Client: Which surface of the target does the binder cover?

Consultant: A patch of strands and neighbouring loops, mostly toward the C-terminal end of a CueP family metal-binding protein from Bacillaceae. Every structure and binding effect we discuss comes from computation, not measurement.

Client: The target sequence, possibly one domain of the protein, is: MLRKWIVLLTMSCMIGLIGCSNEETSLSDEEVKTMIHEYSTDQLEATSASVNANQLIVEKDNETMAYDLPEEEFFLSIAPFQNATHPCTYHSLTGCQSELTDTTFDVYIEDADGNIIVNKEMTSFNNGFIDIWLPRNEKFYVTISYQDKEAKAELSTFDDDPTCITTMQLL

The starting nanobody, numbered sequentially rather than by an antibody scheme, is: QVQLVESGGGLVQPGGRLRLSCAASGFSFEFTQEQWYRQSPGTERELVAAIQADEDITDYGDSVKGRFTISRDNAKTTVYLEMNSLKPEDTATYYCSANSGRYWYWGRGTQVTVSS

What does Y103R, in the binder's CDR3, do?

Consultant: Predicted affinity decreases. Neither the starting design nor this variant can be placed reliably on the target, so no contacts explain the result.

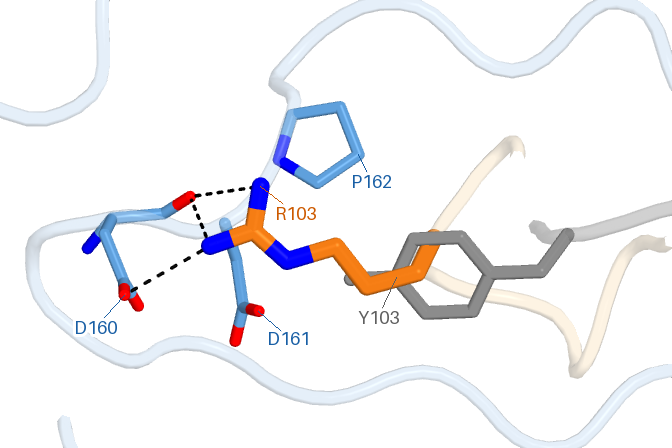
Y103R near target Asp160, Asp161 and Pro162, with the old side chain gray, the new one orange and target residues blue. These views use one predicted model apiece and draw its polar contacts as dashes; a bond that most other predictions lack is treated as absent in the text.

Client: And S100Y, in the same loop?

Consultant: It is a poorer predicted binder than the start. A small hydroxyl side chain becomes a large aromatic one, but the binding position remains uncertain.

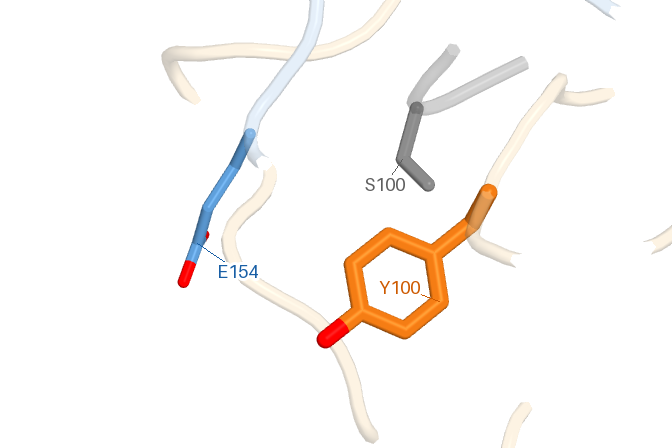
S100Y with target Glu154.

Client: What about F31L in CDR1, with Q52L and D59S in CDR2?

Consultant: The calculation disfavors them. They remove a ring, an amide and a negative charge, but without a dependable model of the complex I cannot say which matters.

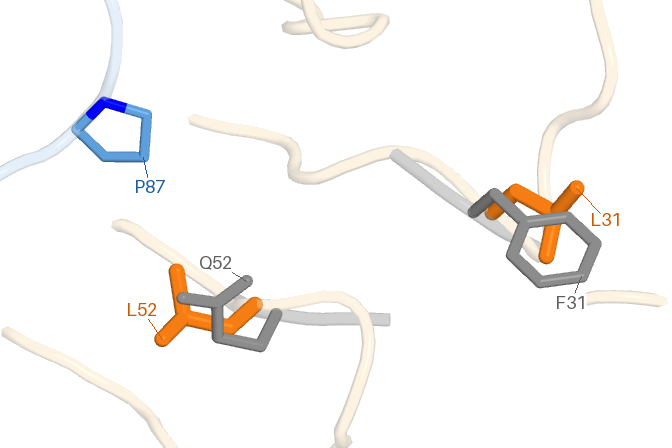
Q52L and F31L with target Pro87, the old binder overlaid on the new pose.

Client: Q52D by itself?

Consultant: Predicted affinity goes down. The added negative charge gives no well-defined binding mode, and the starting design remains the current lead.

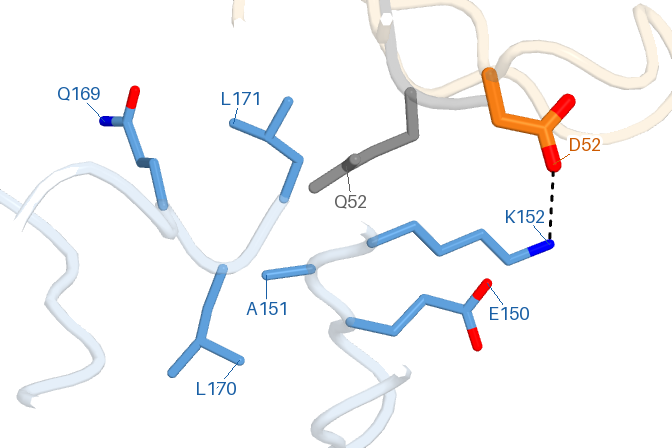
Q52D with target Glu150, Ala151, Lys152, Gln169, Leu170 and Leu171.

Client: Now Q52D together with I57R in CDR2 and R102G in CDR3?

Consultant: Predicted affinity increases greatly, and this becomes the current lead. A defined interface appears. The binder's Arg57 forms a salt bridge with target Glu150, hydrogen-bonds to the backbone of Asp148 and Leu171, and rests against Lys149, Glu150 and Leu171. Isoleucine's side chain could make none of those polar links. The binder's Gly102 just grazes target Cys88, Leu155, Pro162, Ile165 and Thr167, so losing a bulky arginine may let CDR3 settle there.

The binder's Asp52 lies near target Glu150, an unpromising pairing of like charges. Since Q52D alone is disfavored, the gain presumably needs one or both of the other changes.

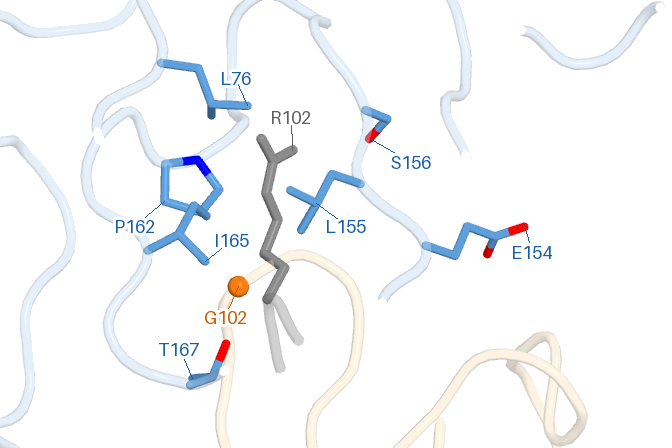
R102G with target Leu76, Glu154, Leu155, Ser156, Pro162, Ile165 and Thr167.

Client: On that lead, what do Q33P in CDR1 and G102A do?

Consultant: They make a poorer predicted binder. The binder's Gln33 lies against target Gln169 and hydrogen-bonds to its backbone, whereas proline has no donor and only brushes Lys152. Ala102 contacts target Pro162, and the backbone of binder Gly101 gains a hydrogen bond to Thr167. However, binder Phe31 loses its backbone bond with target Glu154, and Tyr103 loses its bond to the backbone of Asp160. The losses seem to outweigh the gains, though either change could be responsible.

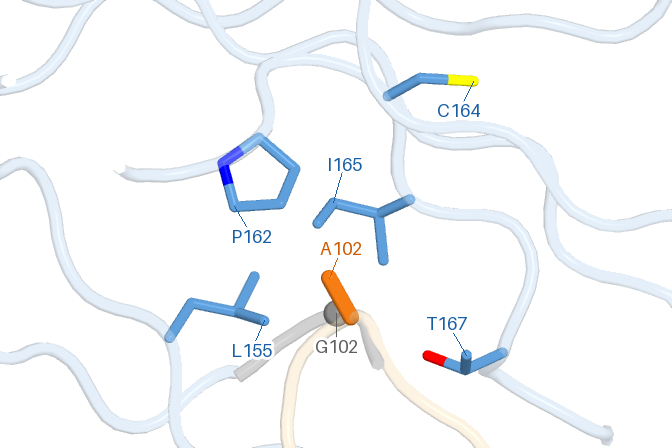
G102A with target Leu155, Pro162, Cys164, Ile165 and Thr167.

Client: What about Y103R again, this time in the current lead?

Consultant: Here the calculation favors it, and it is carried forward. Like tyrosine, the binder's Arg103 hydrogen-bonds to the backbone of target Asp160 and lies against Pro162. Binder Asn99 even loses a bond to the backbone of Thr167, so the contacts do not explain the gain. A positive charge may suit a loop bearing Asp160 and Asp161, although no salt bridge appears. The same change is disfavored in the starting design, perhaps because it helps only once the loop is held in place.

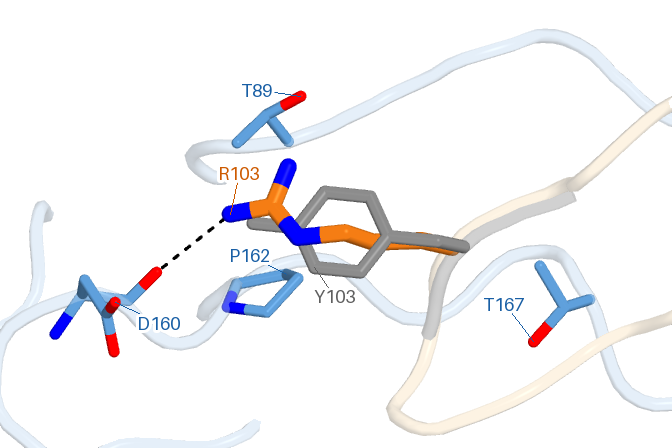
Y103R with target Thr89, Asp160, Pro162 and Thr167.

Client: How do F31W, R57K and R103Y fare together?

Consultant: Predicted affinity falls. The binder's Trp31 keeps phenylalanine's contact with target Tyr141 and also reaches Lys152, Ala153 and Glu154. But Lys57, while still bonded to the backbone of Asp148 and touching Leu171, loses the Glu150 salt bridge and the Leu171 hydrogen bond. Lysine keeps the charge, yet lacks arginine's broad head for bonding in several directions. Tyr103 retains Pro162 but drops the Asp160 bond. The extra aromatic contact apparently does not make up for these losses.

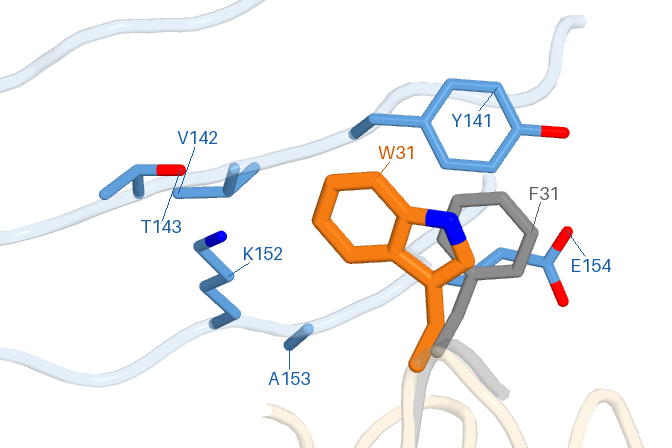
F31W with target Tyr141, Val142, Thr143, Lys152, Ala153 and Glu154.

Client: Next, S28I and F31G in CDR1, with R103E?

Consultant: This is a far poorer predicted binder, with no trustworthy placement on the target. In the lead, binder Ser28 hydrogen-bonds to target Glu154, which isoleucine's side chain cannot do, and Phe31 meets Tyr141 with a ring that glycine lacks. Glu103 would also bring negative charge toward target Asp160. Any of these could contribute.

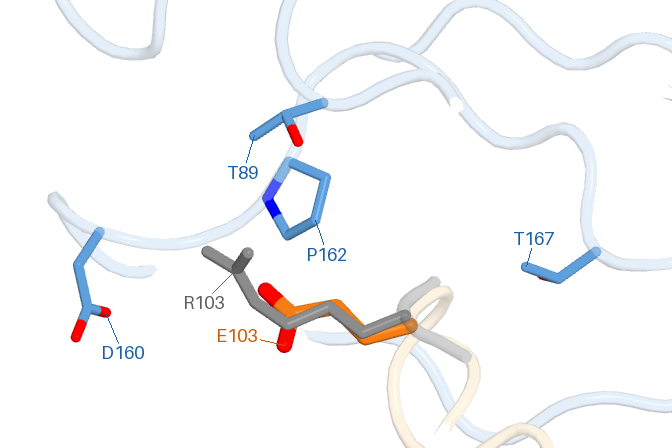
R103E with target Thr89, Asp160, Pro162 and Thr167, the variant overlaid on the earlier design's pose.

Client: And F31E, with I51M in CDR2 and G101T in CDR3?

Consultant: The calculation strongly disfavors them, and the binding mode becomes uncertain. Glu31 replaces the ring facing target Tyr141 with a charge. In the lead, binder Gly101 makes a backbone-to-backbone hydrogen bond with target Glu154, an approach that branched threonine might obstruct. Binder Ile51 only skims target Leu171, so methionine is a less obvious suspect, but it is not tested alone.

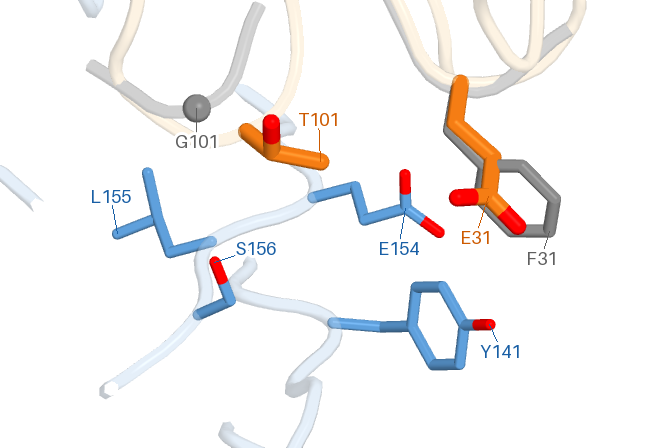
G101T and F31E with target Tyr141, Glu154, Leu155 and Ser156, the variant overlaid on the earlier design's pose.

Client: What happens with S28T and S100Y?

Consultant: Predicted affinity increases, and both join the current lead. The binder's Thr28 keeps a hydroxyl and preserves serine's hydrogen bond to target Glu154. Binder Ser100 has no consistent contact, whereas Tyr100 lies along Glu154 and hydrogen-bonds to it too. That new contact is a plausible source of the gain, although the two changes are not separated here. As with Y103R, a change disfavored in the starting design can belong in a later lead.

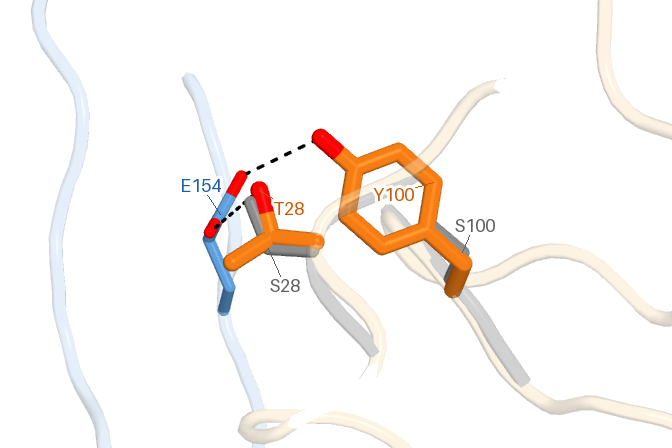
S100Y and S28T with target Glu154.

Client: What about Q33K, R57L and N99F?

Consultant: Predicted affinity drops sharply, and no reliable arrangement of the complex remains. Leucine cannot supply binder Arg57's salt bridge to target Glu150 or its bonds to the target backbone. Lys33 replaces the amide that bonds to target Gln169, and Phe99 adds bulk where asparagine already touches target Thr167. The blame cannot be divided among them.

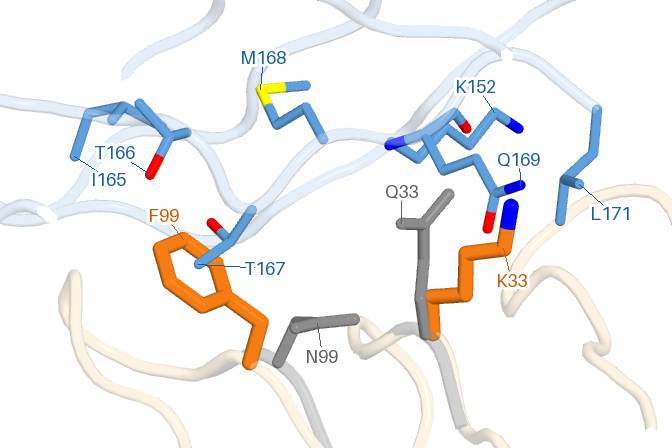
Q33K and N99F with target Lys152, Ile165, Thr166, Thr167, Met168, Gln169 and Leu171, the variant overlaid on the earlier design's pose.

Client: And N99G alone?

Consultant: It is a better predicted binder and becomes the current lead. Position 99 itself goes from firm to faint contact with target Thr167, and binder Phe31 loses a backbone bond with Glu154. Meanwhile the binder's Trp104 gains contacts with target Phe81, Thr85 and Pro87. Glycine probably gives CDR3 the room or flexibility to seat that large ring, so the benefit seems to arise away from the changed residue.

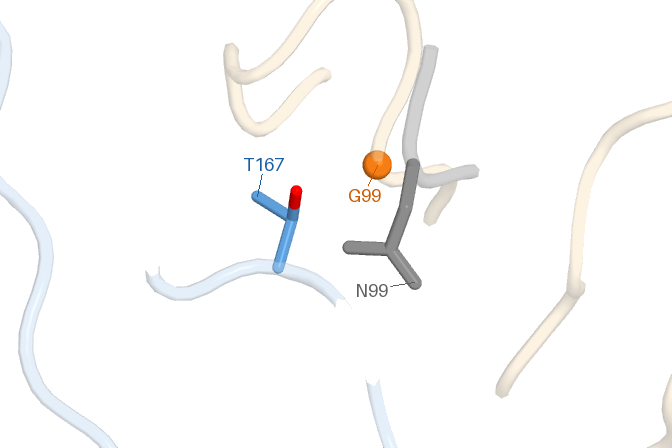
N99G with target Thr167.

Client: With glycine there, what does R103Y do?

Consultant: The calculation disfavors it, so arginine stays. The binder's Tyr103 keeps the Asp160 backbone bond and the Pro162 contact, and adds target Thr89. But the positive charge is gone, and neighbouring Trp104 loses target Pro87. Either could explain why touching more of the target at this position does not help.

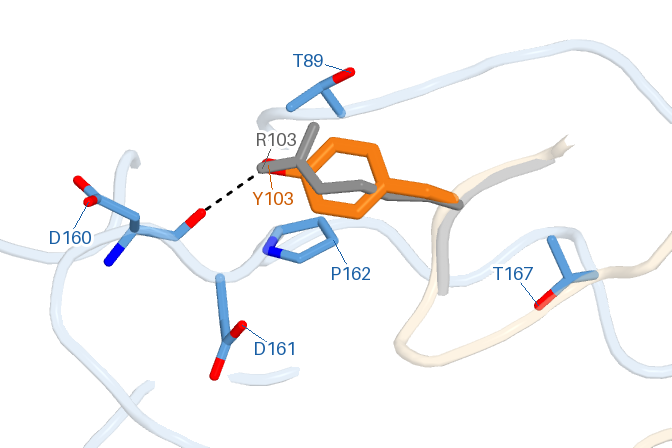
R103Y with target Thr89, Asp160, Asp161, Pro162 and Thr167.

Client: What about F31W with Q33L?

Consultant: Predicted affinity decreases greatly, and the binder shifts on the target. Its Trp31 has no lasting contact, where phenylalanine has Tyr141. Leu33 gives up the Gln169 hydrogen bond and lies against target Phe81 and Thr167 instead. Binder Tyr37 now meets Pro87, the Gly102 backbone bonds to Thr167, and Arg103 forms a salt bridge with Asp161. However, binder Thr28 loses target Glu154, Ala50 loses Leu171, and Asp52 moves away from Glu150. Even with that like-charge pair relieved, the new contacts seem a poor trade. Trp31 does reach Tyr141 in the earlier variant, so its bulk alone may not explain the shift.

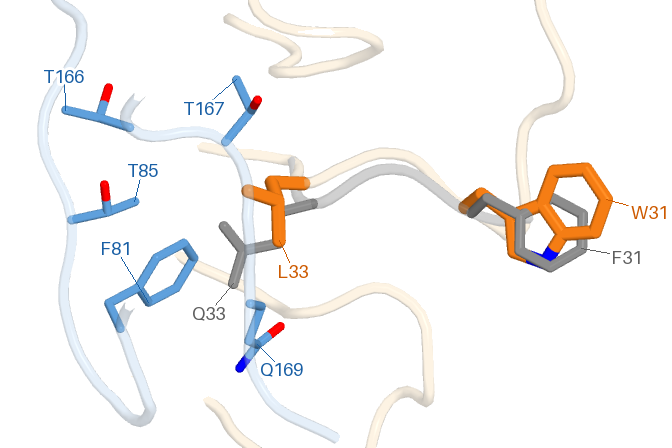
Q33L and F31W with target Phe81, Thr85, Thr166, Thr167 and Gln169, the old binder overlaid on the new pose.

Client: Which design comes out best overall?

Consultant: The one carrying S28T, Q52D, I57R, N99G, S100Y, R102G and Y103R. It is a far better predicted binder than the start, and its interface is modelled with confidence.

Its sequence is: QVQLVESGGGLVQPGGRLRLSCAASGFTFEFTQEQWYRQSPGTERELVAAIDADEDRTDYGDSVKGRFTISRDNAKTTVYLEMNSLKPEDTATYYCSAGYGGRWYWGRGTQVTVSS

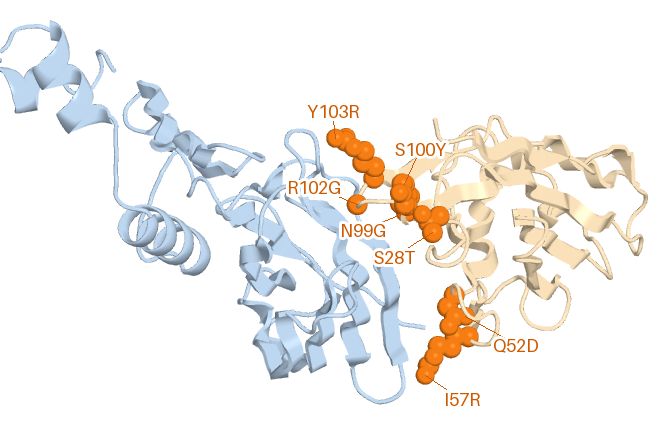
The final complex, with the target pale blue, the binder pale orange and side chains that differ from the start as orange spheres.

Client: So what does this target want from a binder?

Consultant: The predictions favor arginine at binder position 57, pairing with target Glu150 and bonding to the backbone of Asp148 and Leu171. Nearby, binder Ala50 rests against Leu171 and Asp54 forms a salt bridge with Lys152. Both Asp52 and Asp54 sit near Glu150, so Asp52 is best read as tolerated, with no demonstrated benefit.

They also favor hydroxyls at binder positions 28 and 100 for target Glu154, phenylalanine at 31 against Tyr141, and glutamine at 33 for the Gln169 backbone. In CDR3 they favor arginine over tyrosine at 103, beside Asp160 and Pro162, and tryptophan at 104 against Phe81, Thr85, Pro87 and Thr167, with glycines at 99, 101 and 102 that probably let the loop fit.

They argue against enlarging those glycines, putting an acid at 31 or 103, or replacing the hydrogen-bonding side chains at 28, 33 and 57 with hydrophobic ones. Most of those warnings come from combined changes; the clearest single-change evidence is for Gly99 and Arg103, once the rest of the interface is in place.